# Design review: a minibinder for a Flavobacterium DUF302 protein

The target was a DUF302 domain-containing protein from Flavobacterium.

Target sequence: MSNLTTYFMYATILSLPIIVTQNTTSMDALYQKQSNFDFITTERNLKKELELQDIVIFSATDHSKNASDVTINMKPSKVFIIGNAKAGTPLMLEDPLIAIELPLKILLVEDDQKKVWVCYKNLEPLKNTYTIPKSAEQLTLIDTKMHHIIDKICK

Starting binder sequence: QFFLSSSASSSPEAQQYRQQFQQLYQQYQQTKQRIKESKKRRKQGKSKNSKEDQEDEEALFELALQQFRLMKNTKAFSKDAIYEFLDEIPVI

Predicted structure:
């Protein structure tokens, strides 16, 4: 919500400075948590927790390794594609187009200050993009569990 | 019991919500066990009807949602109980 209020102000008064109003009902799609651990330990914690939860890692993209392969330095950055067909299939049966959003993704990234972040794109806002009236509460449940998992691996 | 309530609330309403949760949890575990036994039979070559398997998976998911509604919409459950629930359910 805070960003939506900012966009309204900018869209209507482009030539004037506007005091930005933050809104606590923010539609922020990105959950991000700073890890108390370094990148390697955070990744190990993630893989251990996903195994305990019986969540499959379908693939991983190591962006910093890919960058190194073309002689470009990039801070550690890795995306994990995760999920379970049992959880995702009901969503896709209700609206086949939601398949473009799945499987779920978790990003591990180190910033310029050596801080490690774990990021997850929330699904709940997708209730406004797709026709999934039966599954909308499922999105909230998935997000709540993902936040819990991320909190555990970062503490 | 899996959820040992440490909630500050001892009100009759909170106790009723916890009892409802326990009933849902028992049904959840029974359904989960049926799914587990069906998987064992398929591994042994004794296939179960796929319609019954689908119904069990749908029921398991609906029971998880009903448990979540109680935990989200009431103040009958501690954070620790909610975290234990989230760790148990296979919704991802």
């Amino acid at each position: 919500m805070s960003n939506l209020t900012t966009y309204f102000m900018y869209a209507t008064i482009l030539s004037l400075p506007i005091i930005v109003t933050q809104n606590t009902t923010s539609m922020d799609a990105l959950y991000q948590k700073q890890s108390n651990f370094d990148f390697i330990t955070t990744e190990r914690n993630l893989k251990k927790e996903l195994e305990l939860q019986d969540i499959v890692i379908f693939s991983a993209t190591d962006h910093s390794k890919n960058a190194s392969d073309v002689t470009i330095n990039m801070k550690p950055s890795k995306v994990f594609i995760i999920g379970n067909a049992k959880a995702g299939t009901p969503l896709m049966l209700e609206d086949p187009l939601i398949a473009i959003e799945l499987p779920l993704k978790i990003l591990l990234v180190e910033d310029d200050q050596k801080k490690v972040w774990v990021c997850y794109k929330n699904l709940e806002p997708l209730k406004n993009t797709y026709t999934i009236p039966k599954s909308a509460e499922q999105l909230t449940l998935i997000d709540t569990k993902m936040h819990h998992i991320i909190d555990k691996i970062c503490k | 019991q899996f959820f040992l309530s440490s909630s500050a609330s001892s009100s009759p309403e909170a106790q009723q919500y916890r009892q409802q949760f326990q009933q849902l949890y028992q049904q959840y575990q029974q359904t989960k066990q049926r799914i587990k036994e069906s998987k064992k039979r398929r591994k042994q070559g004794k296939s179960k009807n796929s319609k019954e398997d689908q119904e069990d998976e749908e029921a398991l998911f609906e029971l998880a949602l009903q448990q979540f509604r109680l935990m989200k919409n009431t103040k009958a459950f501690s954070k620790d109980a909610i975290y234990e629930f989230l760790d148990e359910i296979p919704v991802i």

All structures and binding effects described here were computed, and confirming them would take experiments.

## 1. K72T

Predicted affinity fell with K72T, in the binder's second helix. K72 had formed a salt bridge with target E137, whereas the shorter, uncharged threonine found no lasting partner. Binder L86 also lost contact with target H148. The missing charge pair was the likeliest cause, and the starting design remained the current lead.

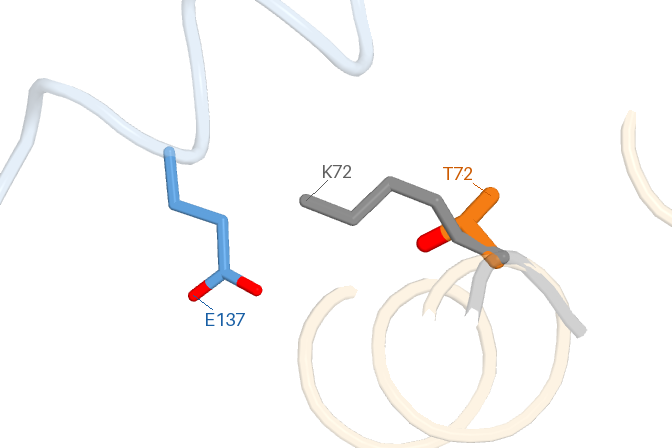
K72T beside target E137, with the old side chain in gray, the new one in orange and the target in blue. These views use one predicted model apiece and draw its polar contacts as dashes; some don't hold up in repeat predictions, and the text doesn't count them.

## 2. R69K+K72I+Y83T+I92L

R69K+K72I+Y83T+I92L gave a predicted loss. In binder helix 2, K69 kept arginine's salt bridge to target E137 but not its packing, and I72 could not replace lysine's bridge. T83, in helix 3, still touched target H148, while the terminal L92 no longer reached target I55. Binder F61 and L86 also stopped packing against target Q138 and K145, respectively. Removing K72 echoed the first variant, though any of the substitutions could have contributed.

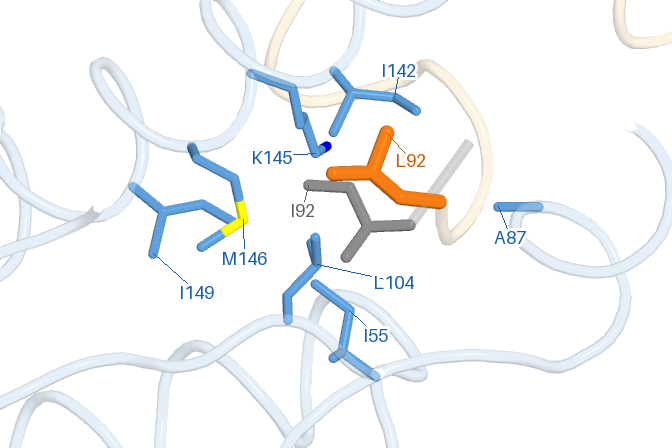
I92L among target residues including I55, I142, K145 and M146.

## 3. F61V+L65A+L86V+D87V

Predicted affinity decreased sharply with F61V+L65A+L86V+D87V, spanning binder helices 2 and 3. In the current lead, F61 rested against target Q138, L65 against target E137 and L141, and L86 against target T144, K145 and H148, while D87 paired with target K152. The variant could not be placed reliably, so its contacts were unknown. Shrinking hydrophobic side chains while removing the acid plausibly stripped away too much of the interface.

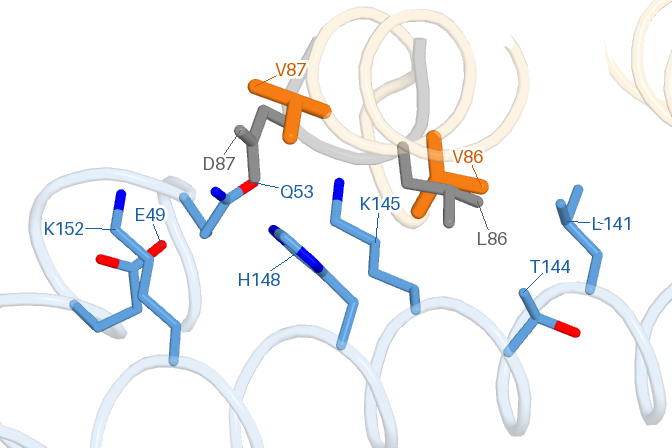
L86V and D87V with nearby target residues including Q53, T144, K145, H148 and K152.

## 4. F68A

F68A, in binder helix 2, was expected to hurt binding. The phenylalanine ring had covered target T140, L141 and T144, on neighboring turns of a helix, but alanine reached only L141. This patch appeared to need a side chain broad enough to span it.

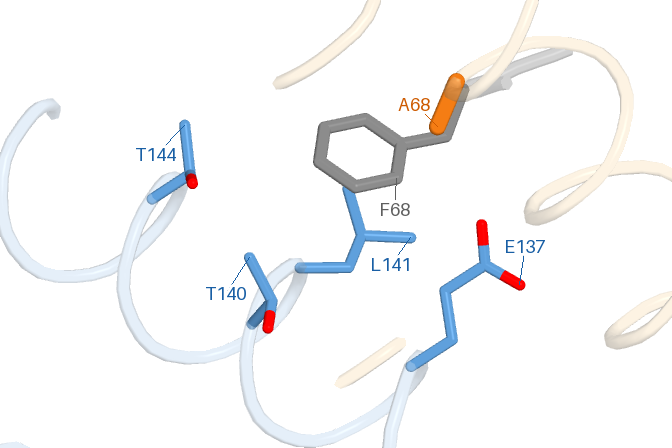
F68A facing target E137, T140, L141 and T144.

## 5. Y83L

Y83L, in binder helix 3, was predicted to be tolerated, with little change in affinity. Leucine lay against target H148 as tyrosine had. A backbone hydrogen bond to that histidine appeared, as did packing from binder D87, but these brought no clear benefit. The aromatic ring seemed dispensable, and the current lead stayed unchanged.

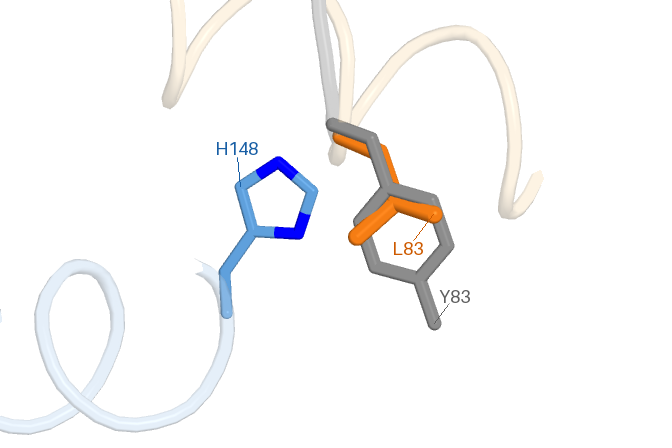
Y83L next to target H148.

## 6. I92V

Predicted affinity held roughly steady with I92V, at the end of the binder's C-terminal loop. Valine preserved the contacts with target I55, I142, K145 and M146, and added one with target L104 and a backbone hydrogen bond to target N84. This largely hydrophobic pocket apparently accepted either beta-branched side chain. The substitution was not carried forward.

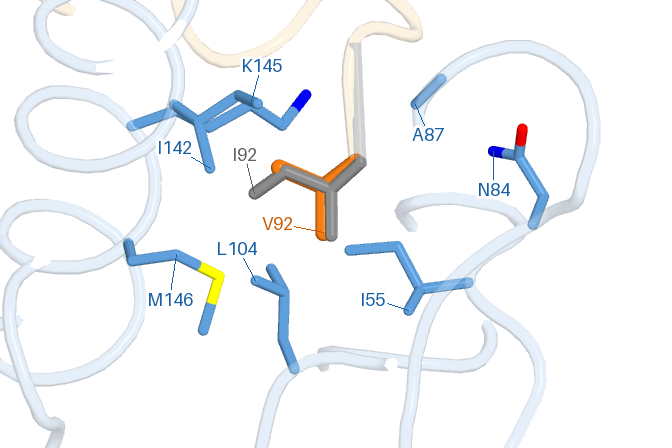
I92V surrounded by target residues including I55, N84, L104, I142 and M146.

## 7. Y83D

Y83D left predicted affinity about where it was and was not adopted. Aspartate stayed against target H148 and gained hydrogen bonds to it, including through the backbone. Binder D87 and V91 picked up packing with target H148 and I142, respectively. With tyrosine, leucine and aspartate faring alike, binder position 83 looked permissive.

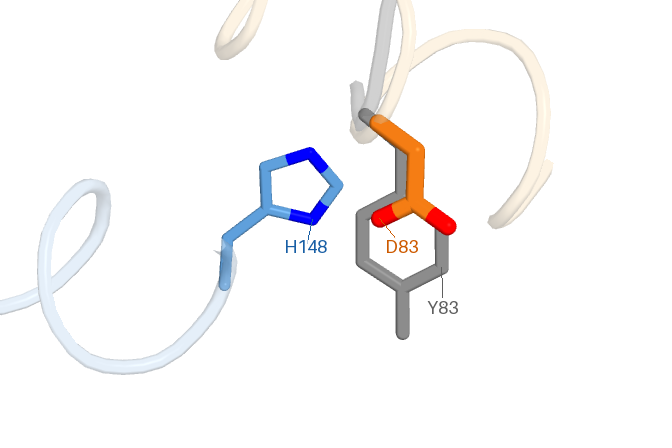
Y83D alongside target H148.

## 8. L86M

A predicted loss followed L86M, in binder helix 3. Methionine kept leucine's contacts with target T144, K145 and H148, and also reached target L141. Other contacts appeared too, including a hydrogen bond from binder Y83 to target D151. In the terminal loop, however, V91 traded target L141 for I55, and I92 lost target I55 and I142. The longer side chain may have unsettled that loop enough to outweigh its local gains.

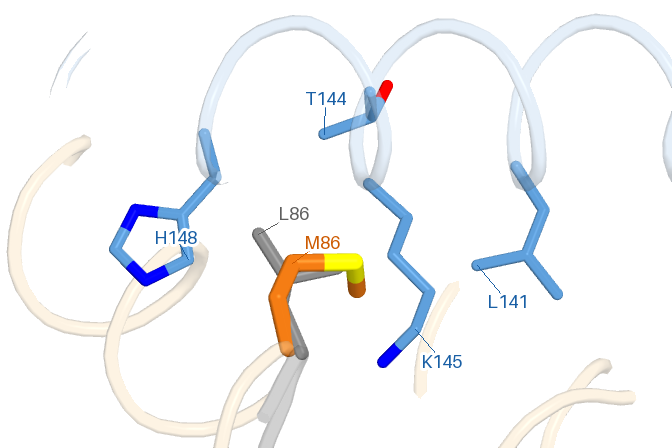
L86M with target L141, T144, K145 and H148.

## 9. D87S

With D87S, in binder helix 3, predicted affinity fell steeply. Aspartate had hydrogen-bonded to target Q53 and H148 and formed a salt bridge with target K152. Serine retained only the bond to H148, and the binder shifted on the target. The carboxylate's polar network seemed to matter much more than any repulsion from nearby target E49.

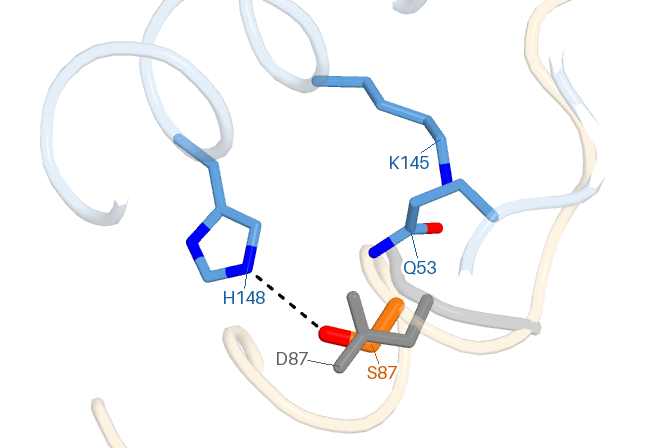
D87S near target Q53, K145 and H148, with the old binder superimposed on the new pose.

## 10. D87H

D87H was predicted to be severely damaging. No dependable binding arrangement emerged, so the new contacts could not be assessed. Histidine, bulkier and lacking a negative charge, probably could not reproduce aspartate's links to target Q53, H148 and K152.

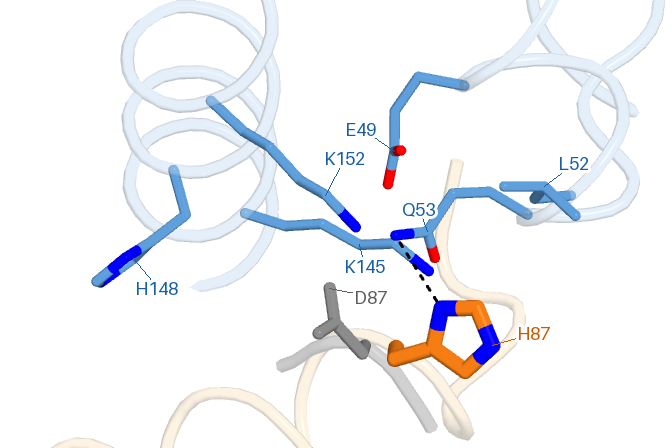
D87H amid target residues including E49, Q53, H148 and K152.

## 11. I89Y

I89Y, in the binder's terminal loop, produced a large predicted loss. The backbone hydrogen bond to target K145 survived, but isoleucine's hydrophobic contact with target L141 disappeared. This suggested that the site needed a compact aliphatic side chain, whose fit a long ring with a polar tip could not match.

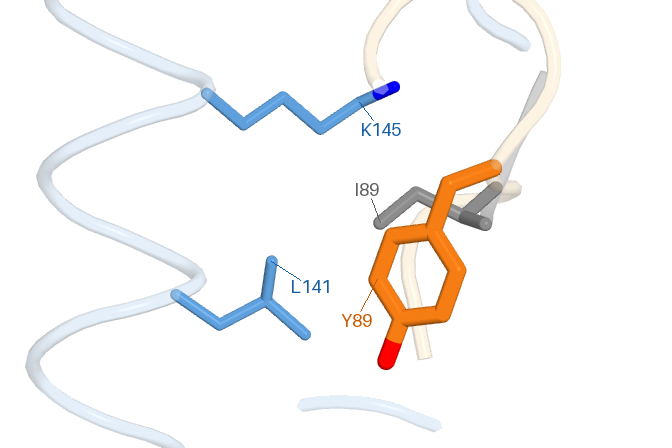
I89Y beside target L141 and K145.

## 12. K39W+L86Q+V91F+I92N

Predicted affinity dropped far below that of the current lead with K39W+L86Q+V91F+I92N. Binder K39, in helix 1, had sat near the like-charged target K86, while binder L86, V91 and I92 supplied nonpolar contacts along the target helix bearing L141 and K145. The new complex was too uncertain to interpret. Polar amides at binder positions 86 and 92 were plausible liabilities, but neither was tested alone.

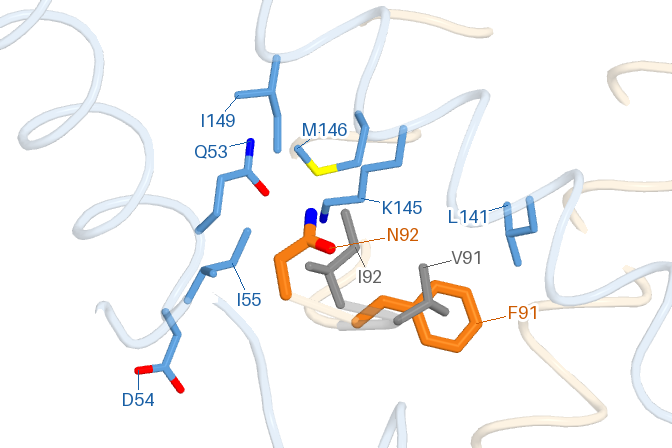
I92N and V91F superimposed on the earlier design's pose, near target I55, L141, K145 and M146.

## 13. K39H+L86I+D87Y+I89Y

K39H+L86I+D87Y+I89Y was expected to hurt binding greatly, and the variant had no trustworthy placement on the target. It removed the aspartate that paired with target K152 and repeated the tyrosine substitution that had broken contact with target L141. Earlier single substitutions at binder positions 87 and 89 made both changes likely contributors, leaving the effects of K39H and L86I unresolved.

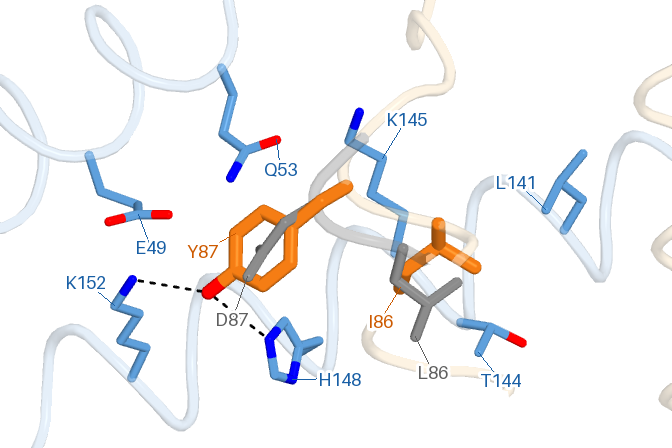
D87Y and L86I with target residues including Q53, L141, K145, H148 and K152.

## 14. I89P

Predicted affinity decreased markedly with I89P. Proline kept neither the packing against target L141 nor the backbone hydrogen bond to target K145. Binder L65 also lost target E137 and L141, and binder L86 lost its backbone bond to target K145. Proline's constrained backbone may have redirected the loop and disturbed the neighboring helices.

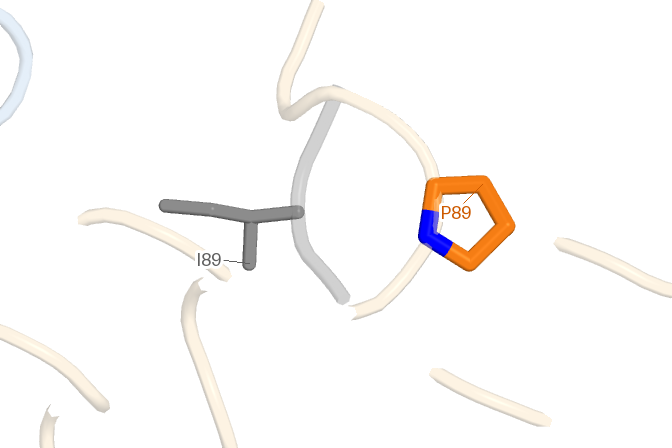
I89P with the old binder superimposed on the new pose and no target residue close enough to draw.

## 15. P90D

Predicted affinity rose with P90D, in the binder's terminal loop. Proline had made no persistent target contact, whereas aspartate lay against target K86 and formed a salt bridge with it. The added charge pair was a reasonable explanation, although freeing the backbone from proline could also have helped. This variant became the current lead.

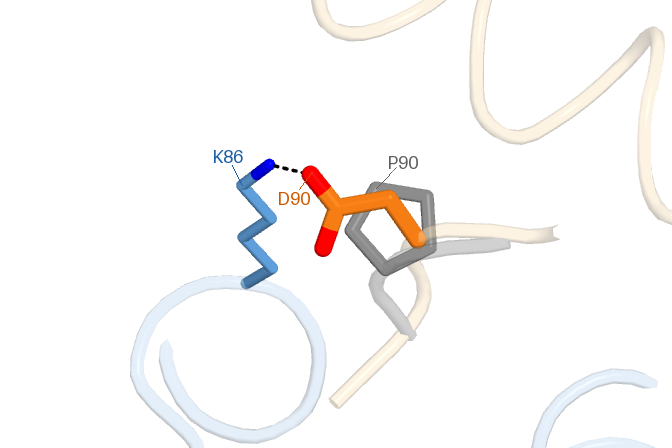
P90D next to target K86.

## 16. R42H

Adding R42H to the current lead made no appreciable difference to predicted affinity. Neither arginine nor histidine engaged the target consistently from this position in binder helix 1, which fitted the neutral result. R42 was retained.

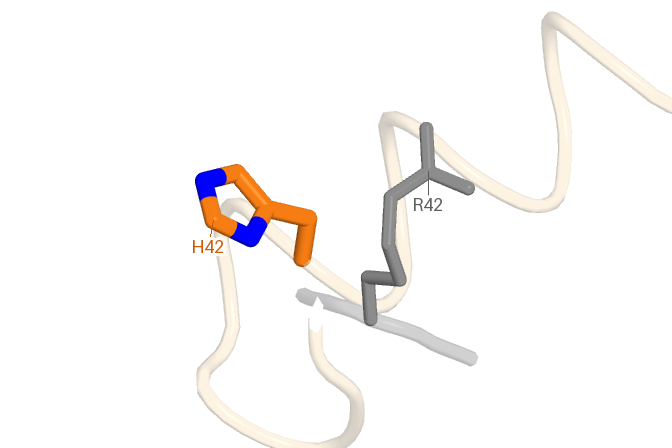
R42H, with no target residue near enough to be shown.

## 17. K39E+F61Q+R69I+Y83L

K39E+F61Q+R69I+Y83L brought a predicted gain over the P90D design and became the current lead. Binder E39 replaced a like-charge encounter with a salt bridge to target K86. Binder E57 gained packing against that lysine, while D90 lost its contacts with it. Binder Q61 exchanged ring packing for a hydrogen bond to target Q138, I69 gave up a salt bridge and only grazed target E137, and L83 added a backbone hydrogen bond to target H148.

The charge reversal offered an attractive explanation, but no variant isolated it. Only Y83L had been tried alone, with little effect on the starting design.

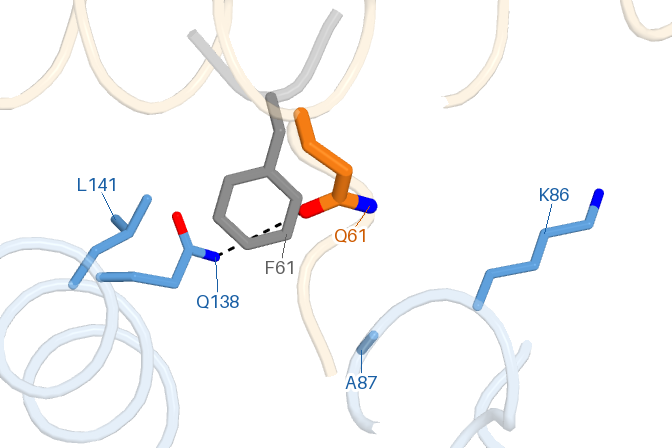
F61Q with target K86, A87, Q138 and L141.

## What the predictions favored

The best design overall carried K39E+F61Q+R69I+Y83L+P90D. Its predicted affinity exceeded that of the starting binder, and its interface was modelled with confidence.

Final binder sequence: QFFLSSSASSSPEAQQYRQQFQQLYQQYQQTKQRIKESEKRRKQGKSKNSKEDQEDEEALQELALQQFILMKNTKAFSKDAILEFLDEIDVI

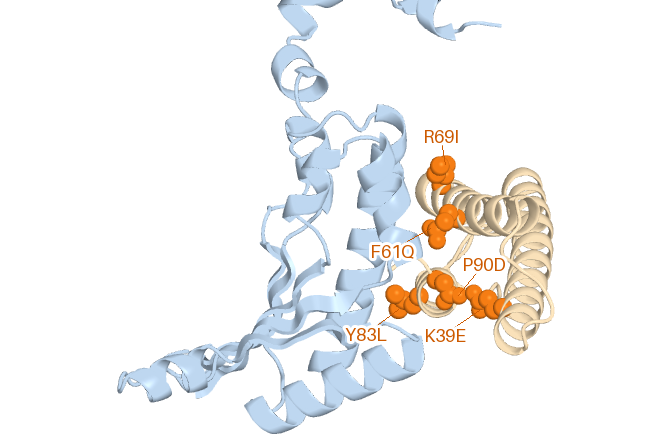
The whole final complex, with the target in pale blue, the binder in pale orange and the side chains that differ from the start as orange spheres.

The predictions favored hydrophobic coverage of the target helix around L141, T144 and K145. On the binder, this meant a broad side chain at F68, leucine at 86 and isoleucine at 89, supported by L65 and V91, which were never changed alone. Either isoleucine or valine at binder position 92 suited the pocket around target I55, I142 and M146.

Complementary charges bordered that core. Binder D87 appeared central through its links to target Q53, H148 and K152, and lysine was preferred at binder position 72, opposite target E137. Both predicted gains placed an acid near target K86, although in the final model its partners were binder E39 and E57 rather than D90. Binder positions 42 and 83 offered room for variation.

The models argued against replacing binder D87, putting tyrosine or proline at 89, trimming F68 to alanine, exchanging L86 for methionine, or removing the positive charge at 72.